Computed substitutions in a three-helix minibinder against a DUF2203 domain-containing protein

The target is a DUF2203 domain-containing protein, a member of a family named for its unknown function. The chain modelled here may be only one domain of it.

Target sequence: MRSSKDRVLRDSDRSPLAGTGVEVGPGAGVGRSTPLRKTGPVPHTGAVFTLAQARHLVATLQPRIGELIRLRADLAELRADLADGGLSPLGGLAEIKGLEARLHGVVDELHEHDIQVKGIAPVLLDFPGERAGRPVLWCWLEGDTDVRWYHRVECGFAGRRPV

The binder is a 74-residue helical minibinder.

Starting binder sequence: SKEERIRILFELNRDLMEHLFGPASEELRRRAEEFWEEDLPPKLERKSDRELLLEASDFLYNEMERDAARRARQ

Computed backbone of the complex, before any changes:
Amino acid sequence: MRSSKDRVLRDSDRSPLAGTGVEVGPGAGVGRSTPLRKTGPVPHTGAVFTLAQARHLVATLQPRIGELIRLRADLAELRADLADGGLSPLGGLAEIKGLEARLHGVVDELHEHDIQVKGIAPVLLDFPGERAGRPVLWCWLEGDTDVRWYHRVECGFAGRRPV
Amino acid sequence: SKEERIRILFELNRDLMEHLFGPASEELRRRAEEFWEEDLPPKLERKSDRELLLEASDFLYNEMERDAARRARQ
């Protein structure tokens, strides 16, 4: 019977959809003295996704990922139009600032789900995880139909392997 | 042009990294410009936009993450 191992999948401990946010870390009551401060985009230590959880979260966040891609495309076009001192049908510097703010808001939401946003051109999302007792990152790259790759934390994207 | 297209997207990624990790130190900003000016150009003819941008994103993320971690230890 695998009921205790099923509970080890941590469905009760950490929602992969992160409705509650950041609270899961080692030694939950103690671990939040300093490392959980959001001074930057570093995800909190101890967030660990299973492959299934990463897959589910990517699927749930597809509308937000789509918005990120559209905002990036608009920003790229606007910056290209303005780069030579030209005009753009998308607007000028005020419109750049507005698009940047919206793009940052989407990225911040992904970060609040403990997703590492490694880039937006292309969109590359890494999910802290564990495989065979080792820390890994489950990888989703713009265009992937699902999370099908991982790499060791120290190896980066170039060290990607199929799951 | 390919170079202009890549530069725009590189700068978008760099700006994102500063949003995520906070403002880059002057040294890190200089290293990013060196990456753009010295490391990337020999590759423009040999690699696709996607390959170049993935290398650039990996560079930017790793450098900014290291810089932020250094500040956090102070």

No laboratory measurement enters this account; the structures and the binding effects are all computed predictions.

In the starting model, helices 1 and 3 of the binder hold the target, while helix 2 makes no steady contact. On helix 1, the binder's Ile8, Leu9, Leu12, Leu16 and Leu20 form a greasy stripe against the target's Leu75, Ala76, Arg79, Ala80, Val107, Ile120 and Ala121. Polar contacts flank it: Asn13 hydrogen-bonds to the backbone of Ile120 and Ala121, Asp15 forms a salt bridge with Arg79, and His19 hydrogen-bonds to His104 and Asp108. On helix 3, Arg50 reaches Leu141 and the backbone of Glu142, Leu53 meets Ala121, Leu54 sits among Pro122, Leu141 and Phe157, and Tyr61 lies against Val117 and Lys118. Two acidic residues sit near like charge, Glu4 by Asp84 and Asp15 by Glu100.

Each mutant below is built on the running best and compared with it. At the outset, that is the starting design.

1. The first mutant carries Arg50 to Tyr, at the start of the helix 3 contact surface. Model output for this substitution: impaired binding to the target. Arg50 had rested on the target's Leu141 and hydrogen-bonded to the backbone of Glu142. Tyr50 keeps Leu141 and adds Pro122, but the hydrogen bond is gone, and its loss probably outweighs the extra ring contact. The starting design remains the running best.

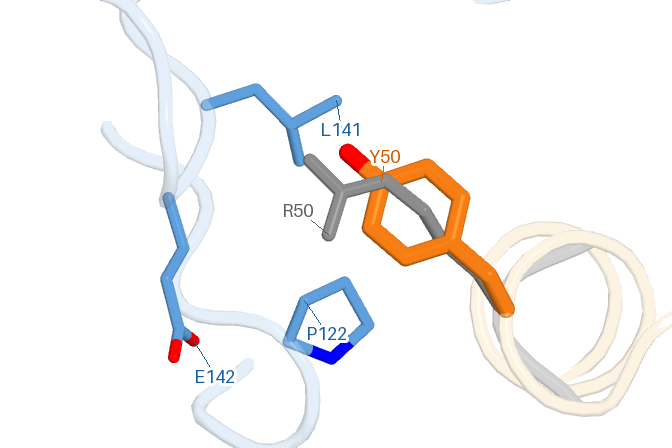
Close-up of Arg50 to Tyr, with the old side chain in gray, the new one in orange and the target's Pro122, Leu141 and Glu142 in blue. Here and below, any dashes link polar atoms that lie close in one sampled model; only those that persist from model to model count as bonds in the text.

2. The next substitution is Leu20 to Thr, near the end of helix 1. Following it, the binder–target complex is predicted to show improved binding. Leu20 had touched the target's Val107; in a shifted pose, Thr20 instead sits against His111, and the neighboring His19 gives up its hydrogen bond to His104 while keeping Asp108. A smaller, more polar side chain may simply suit the polar surroundings of His111 better. The mutant becomes the running best, so Thr20 is carried forward.

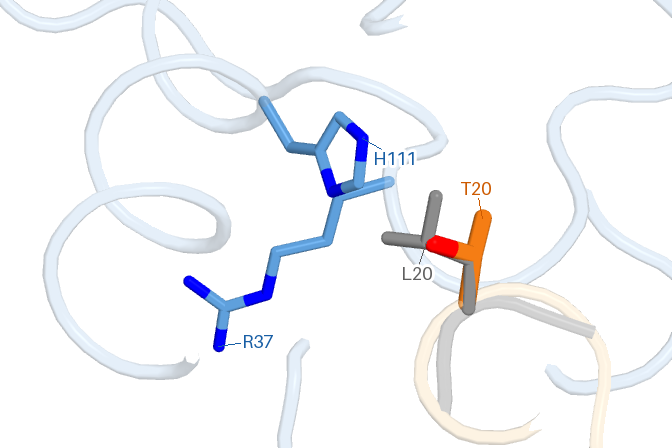
Close-up of Leu20 to Thr, with the old binder laid onto the new pose and the target's Arg37 and His111 drawn.

3. Now Tyr61 to Trp, toward the far end of helix 3. This variant is likely to bind the target about as well as the running best. Tyr61 had lain against the target's Val117 and Lys118; Trp61 covers Gln116 and Lys118. The pose shifts, and Ile8, Asn13 and Leu16 of the binder pick up contacts with Arg79, Ala121 and Val117 respectively. One large aromatic replaces another, which may be why so little changes. Tyr61 stays.

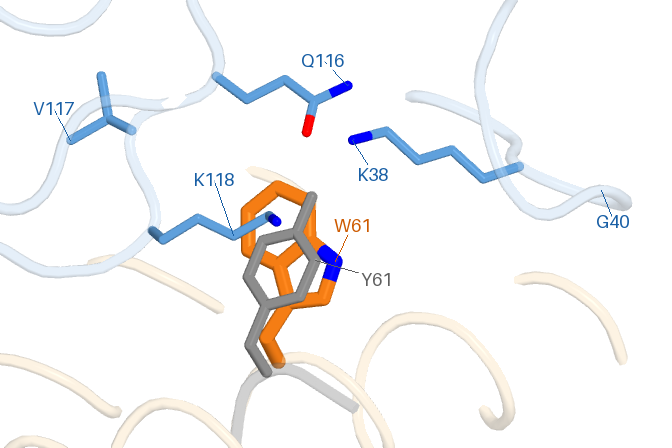
Close-up of Tyr61 to Trp, with the target's Lys38, Gly40, Gln116, Val117 and Lys118 drawn.

4. The same Tyr61 to Trp returns, paired with Arg29 to Lys on helix 2. Model output for the pair: unaltered binding to the target. Residue 29 makes no steady target contact as either Arg or Lys, and the swap keeps its positive charge. Trp61 again meets Gln116 and Lys118, while Asn13 gains Ala121 and Leu16 gains Val117. The running best does not change.

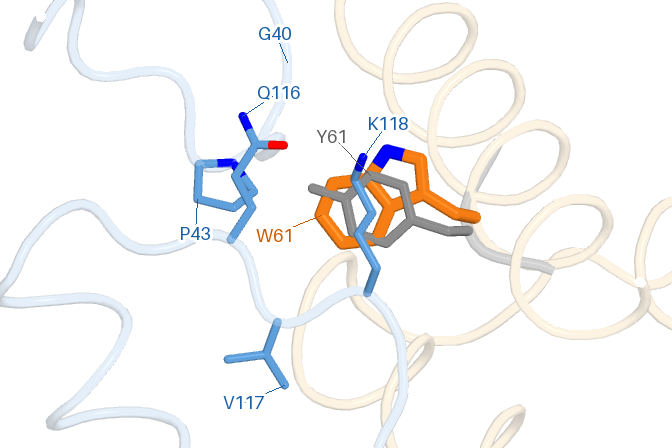
Close-up of Tyr61 to Trp in this double mutant, with the target's Gly40, Pro43, Gln116, Val117 and Lys118 drawn.

5. Asp39 to Val replaces an acid with a greasy side chain at the end of helix 2. Following this substitution, the complex is predicted to show unchanged binding. Neither Asp39 nor Val39 touches the target steadily, so the site is probably too remote for its charge to matter much. The pose moves somewhat, without a clear consequence. Asp39 is kept.

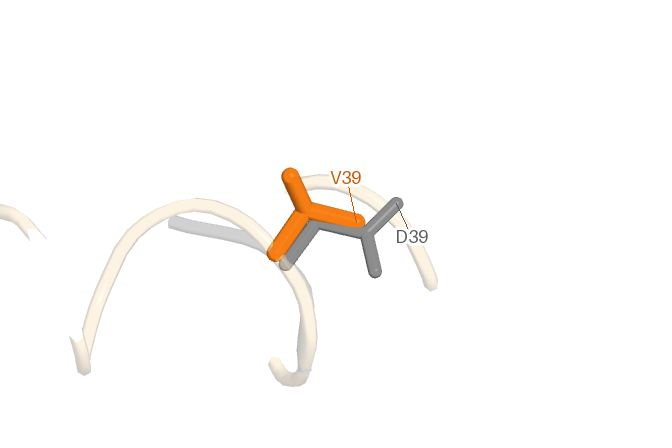
Close-up of Asp39 to Val, with the old binder laid onto the new pose and no target residue near enough to be drawn.

6. Here Ala56 to Gly, within helix 3, accompanies Tyr61 to Trp. The double mutant is likely to bind the target about as well as the running best. Residue 56 has no steady target contact before or after. Trp61 now spans Gln116, Val117 and Lys118, and Leu16 gains Val117, yet this added contact brings no predicted benefit. Glycine usually loosens a helix, but no cost shows here. Neither substitution is carried forward.

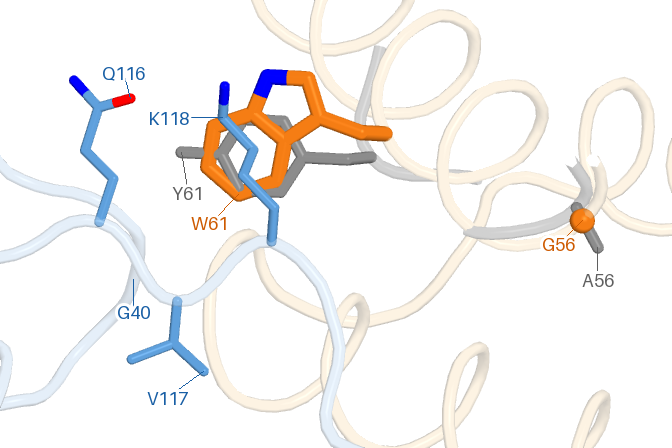
Close-up of Tyr61 to Trp and Ala56 to Gly, with the target's Gly40, Gln116, Val117 and Lys118 drawn.

7. Ile8 to Phe enlarges a side chain near the start of helix 1. Model output for this substitution: severely impaired binding to the target. In the running best, Ile8 nestles against the target's Ala76 and Ala80; Phe8 keeps Ala76 but trades Ala80 for Arg79. The pose shifts, and Leu12 leaves Leu75, Ala76 and Arg79 for Arg72 and Ile120. The bulkier ring is probably too large for this alanine-lined patch. Ile8 stays.

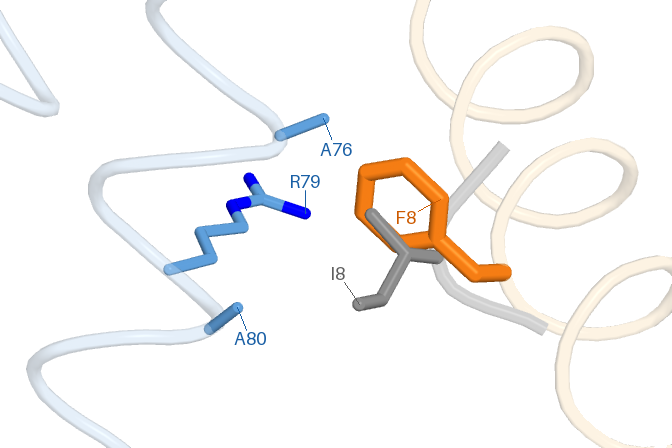
Close-up of Ile8 to Phe, with the target's Ala76, Arg79 and Ala80 drawn.

8. Phe21 to Leu falls at the end of helix 1. Following this substitution, the complex is predicted to show impaired binding. Phe21 only grazes the target's Pro41, and Leu21 makes no steady contact at all. The pose also shifts, costing Tyr61 its contact with Val117. Loss of the aromatic ring is a plausible cause, although the direct contact was slight to begin with. Phe21 remains in the running best.

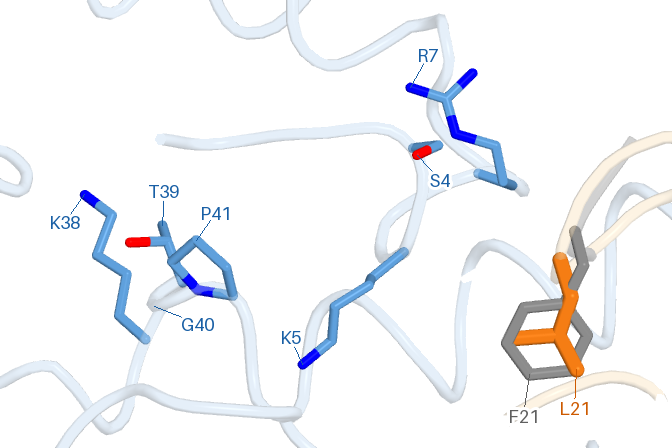
Close-up of Phe21 to Leu, with the target's Ser4, Lys5, Arg7, Lys38, Thr39, Gly40 and Pro41 drawn.

9. The same position is now changed from Phe21 to Ser, a small polar residue. This variant is likely to bind the target less avidly than the running best. Ser21, too, loses the light touch on Pro41, and Tyr61 again parts from Val117 as the pose moves. Serine, like leucine, lacks an aromatic ring, so the result fits the same tentative explanation. The running best is unchanged.

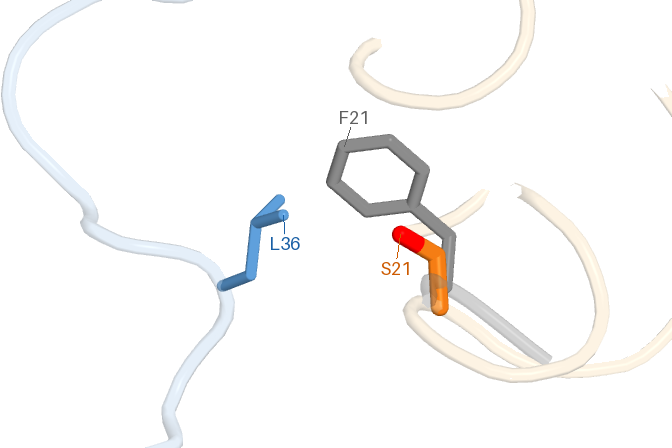
Close-up of Phe21 to Ser, with the old binder laid onto the new pose and the target's Leu36 drawn.

10. Two contact residues change together: His19 to Leu on helix 1 and Leu53 to Phe on helix 3. Model output for the pair: severely impaired binding to the target. Leu19 still rests on His104 but cannot replace the hydrogen bond to Asp108. Phe53 has only a marginal hold on Ala121 and Pro122, where Leu53 sat firmly on Ala121. Tyr61 also loses Val117. The lost polar contact may contribute, but the two effects cannot be separated. Both original residues stay.

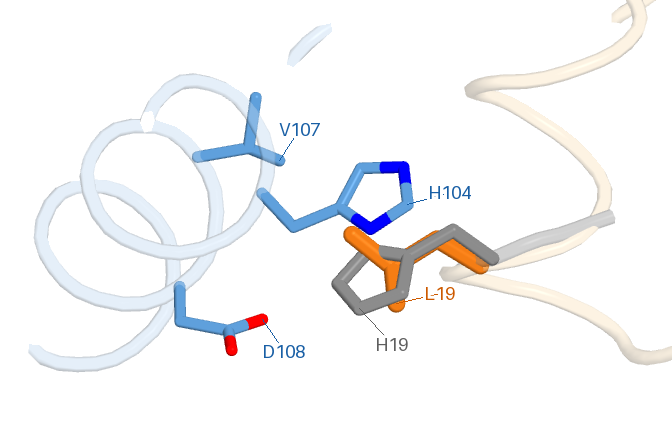
Close-up of His19 to Leu, with the target's His104, Val107 and Asp108 drawn.

11. Arg73 to His lies next to the binder's C-terminus. Following this substitution, the complex is predicted to show unchanged binding. Neither side chain makes a steady contact with the target, which probably explains the indifference. Arg73 is retained.

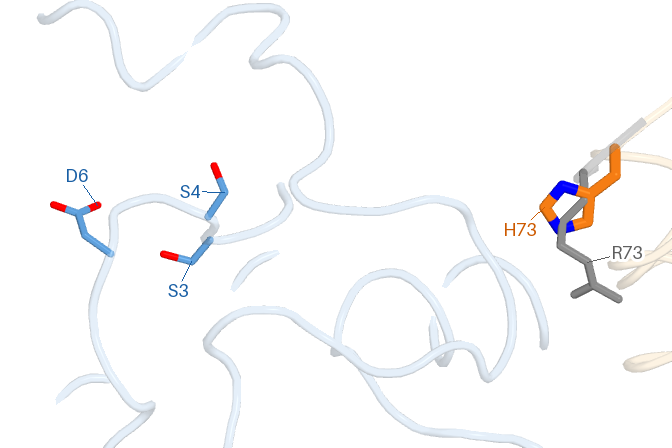
Close-up of Arg73 to His, with the target's Ser3, Ser4 and Asp6 drawn.

12. Arg14 to Tyr on helix 1 is combined with Tyr61 to Trp. The double mutant is likely to bind the target more avidly than the running best. Trp61 takes its familiar place on Gln116 and Lys118, Leu12 gains Arg72 and Leu16 gains Val117. Residue 14 has no steady target contact in either form. Since Trp61 alone made no predicted difference, Tyr14 may matter, by itself or alongside Trp61, but the contacts do not show how. Both substitutions join Thr20 in the new running best.

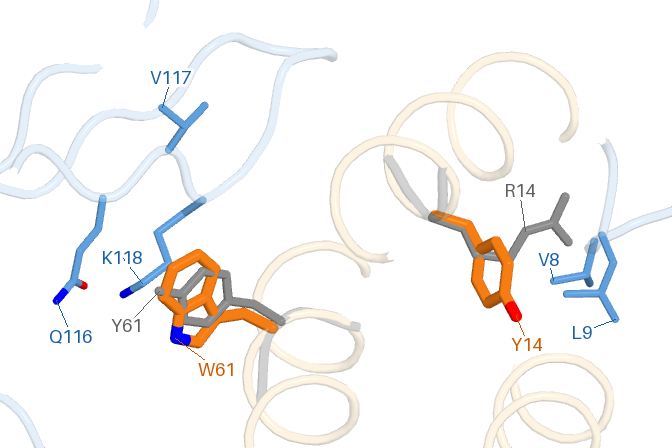
Close-up of Tyr61 to Trp and Arg14 to Tyr, with the old binder laid onto the new pose and the target's Val8, Leu9, Gln116, Val117 and Lys118 drawn.

13. Ser48 to Thr, in the loop before helix 3, is paired with Ala56 to Gly. Model output for the pair: unaltered binding to the target. Neither position touches the target steadily before or after. The pose shifts and Leu12 lets go of Arg72, a loss that seems to cost little. The running best keeps Ser48 and Ala56.

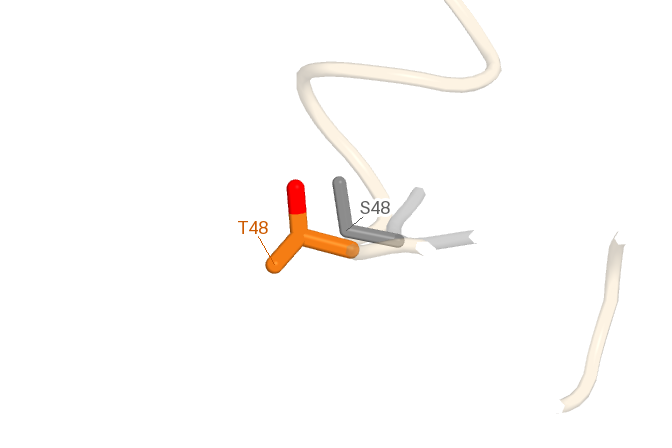
Close-up of Ser48 to Thr, with no target residue near enough to be drawn.

14. Tyr14 to Phe is joined by Leu54 to Asp, in the middle of helix 3. Following these substitutions, the complex is predicted to show severely impaired binding. Leu54 had filled a greasy site formed by Pro122, Leu141 and Phe157. Asp54 keeps only Phe157, though it gains a salt bridge with Arg160, and Leu53 picks up Pro122. A charged side chain probably fits poorly in that nonpolar setting, but a share from Phe14, which makes no target contact, cannot be excluded. Neither is carried forward.

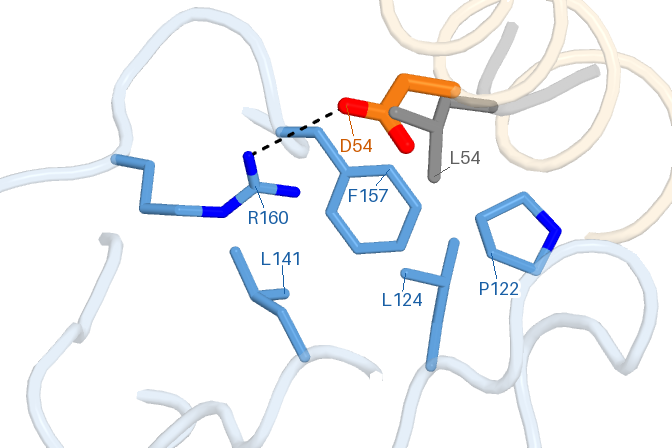
Close-up of Leu54 to Asp, with the target's Pro122, Leu124, Leu141, Phe157 and Arg160 drawn.

15. Pro23 to Glu, in the loop after helix 1, comes with Trp61 back to Tyr. This variant is likely to bind the target about as well as the running best. Residue 23 is clear of the target in both forms. Tyr61 holds Lys118 but not Gln116, and the shifted pose drops contacts from Leu12 to Arg72, Leu16 to Val117 and Met17 to Lys118. Retaining an aromatic at 61 may help explain the tolerance. Pro23 and Trp61 stay.

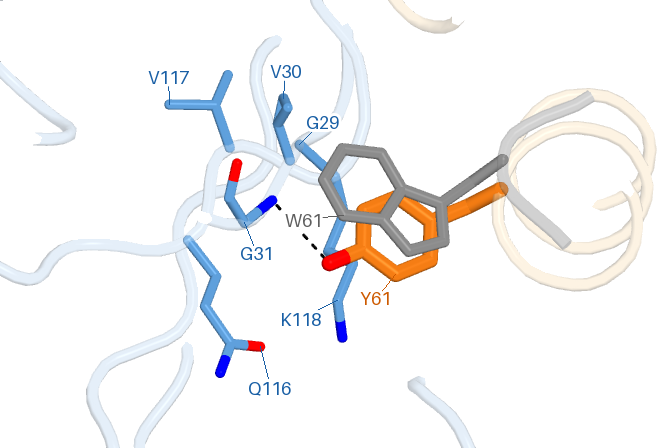
Close-up of Trp61 to Tyr, with the target's Gly29, Val30, Gly31, Gln116, Val117 and Lys118 drawn.

16. Asp58 to Glu on helix 3 is paired with Arg73 to Ala near the C-terminus. Model output for the pair: unaltered binding to the target. Asp58 hydrogen-bonds to the backbone of Phe157; the longer Glu58 gives that up and rests on Gly156 instead, in a shifted pose. Residue 73 remains free of steady contact. The preserved acidic character at 58 may soften the change. The running best stands.

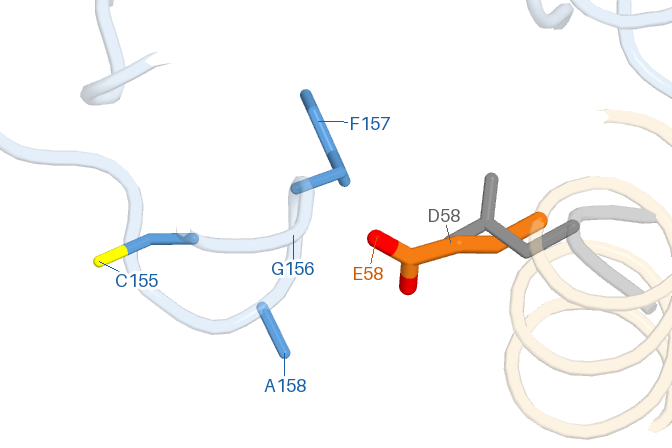
Close-up of Asp58 to Glu, with the target's Cys155, Gly156, Phe157 and Ala158 drawn.

The overall best is therefore the mutant carrying Thr20, Tyr14 and Trp61, predicted to bind better than the starting design.

Final binder sequence: SKEERIRILFELNYDLMEHTFGPASEELRRRAEEFWEEDLPPKLERKSDRELLLEASDFLWNEMERDAARRARQ

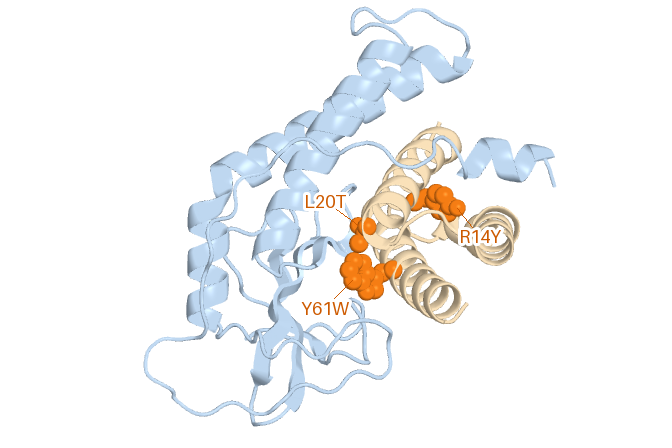
The whole final complex, with the target in pale blue, the binder in pale orange and the side chains that differ from the start as orange spheres.

What this target wants from a binder, as far as the predictions go, is a greasy helical face with polar contacts around it. Leu9, Leu12 and Leu16 form the core of helix 1 in the final model, though none was varied. At position 8 the predictions favor compact, branched Ile over bulky Phe. Position 20, beside the target's His111, favors Thr over Leu. Position 21 favors Phe over both Leu and Ser, despite its faint direct contact.

On helix 3, Arg50 is favored over Tyr, consistent with the value of its hydrogen bond to the Glu142 backbone. Position 61 accepts either Tyr or Trp, and position 58 appears to accept either acid. Leu54 looks best left greasy, and His19 and Leu53 best left alone, but the evidence for all three comes from paired substitutions. The benefit seen with Tyr14 likewise arrived with Trp61 and remains unexplained.

The predictions advise against crowding the alanine patch near Ile8, removing the ring at 21, or putting a charge into the pocket around Leu54 in the hope that a new salt bridge will pay for it. Positions 39 and 73, away from the interface, tolerate change and offer little leverage.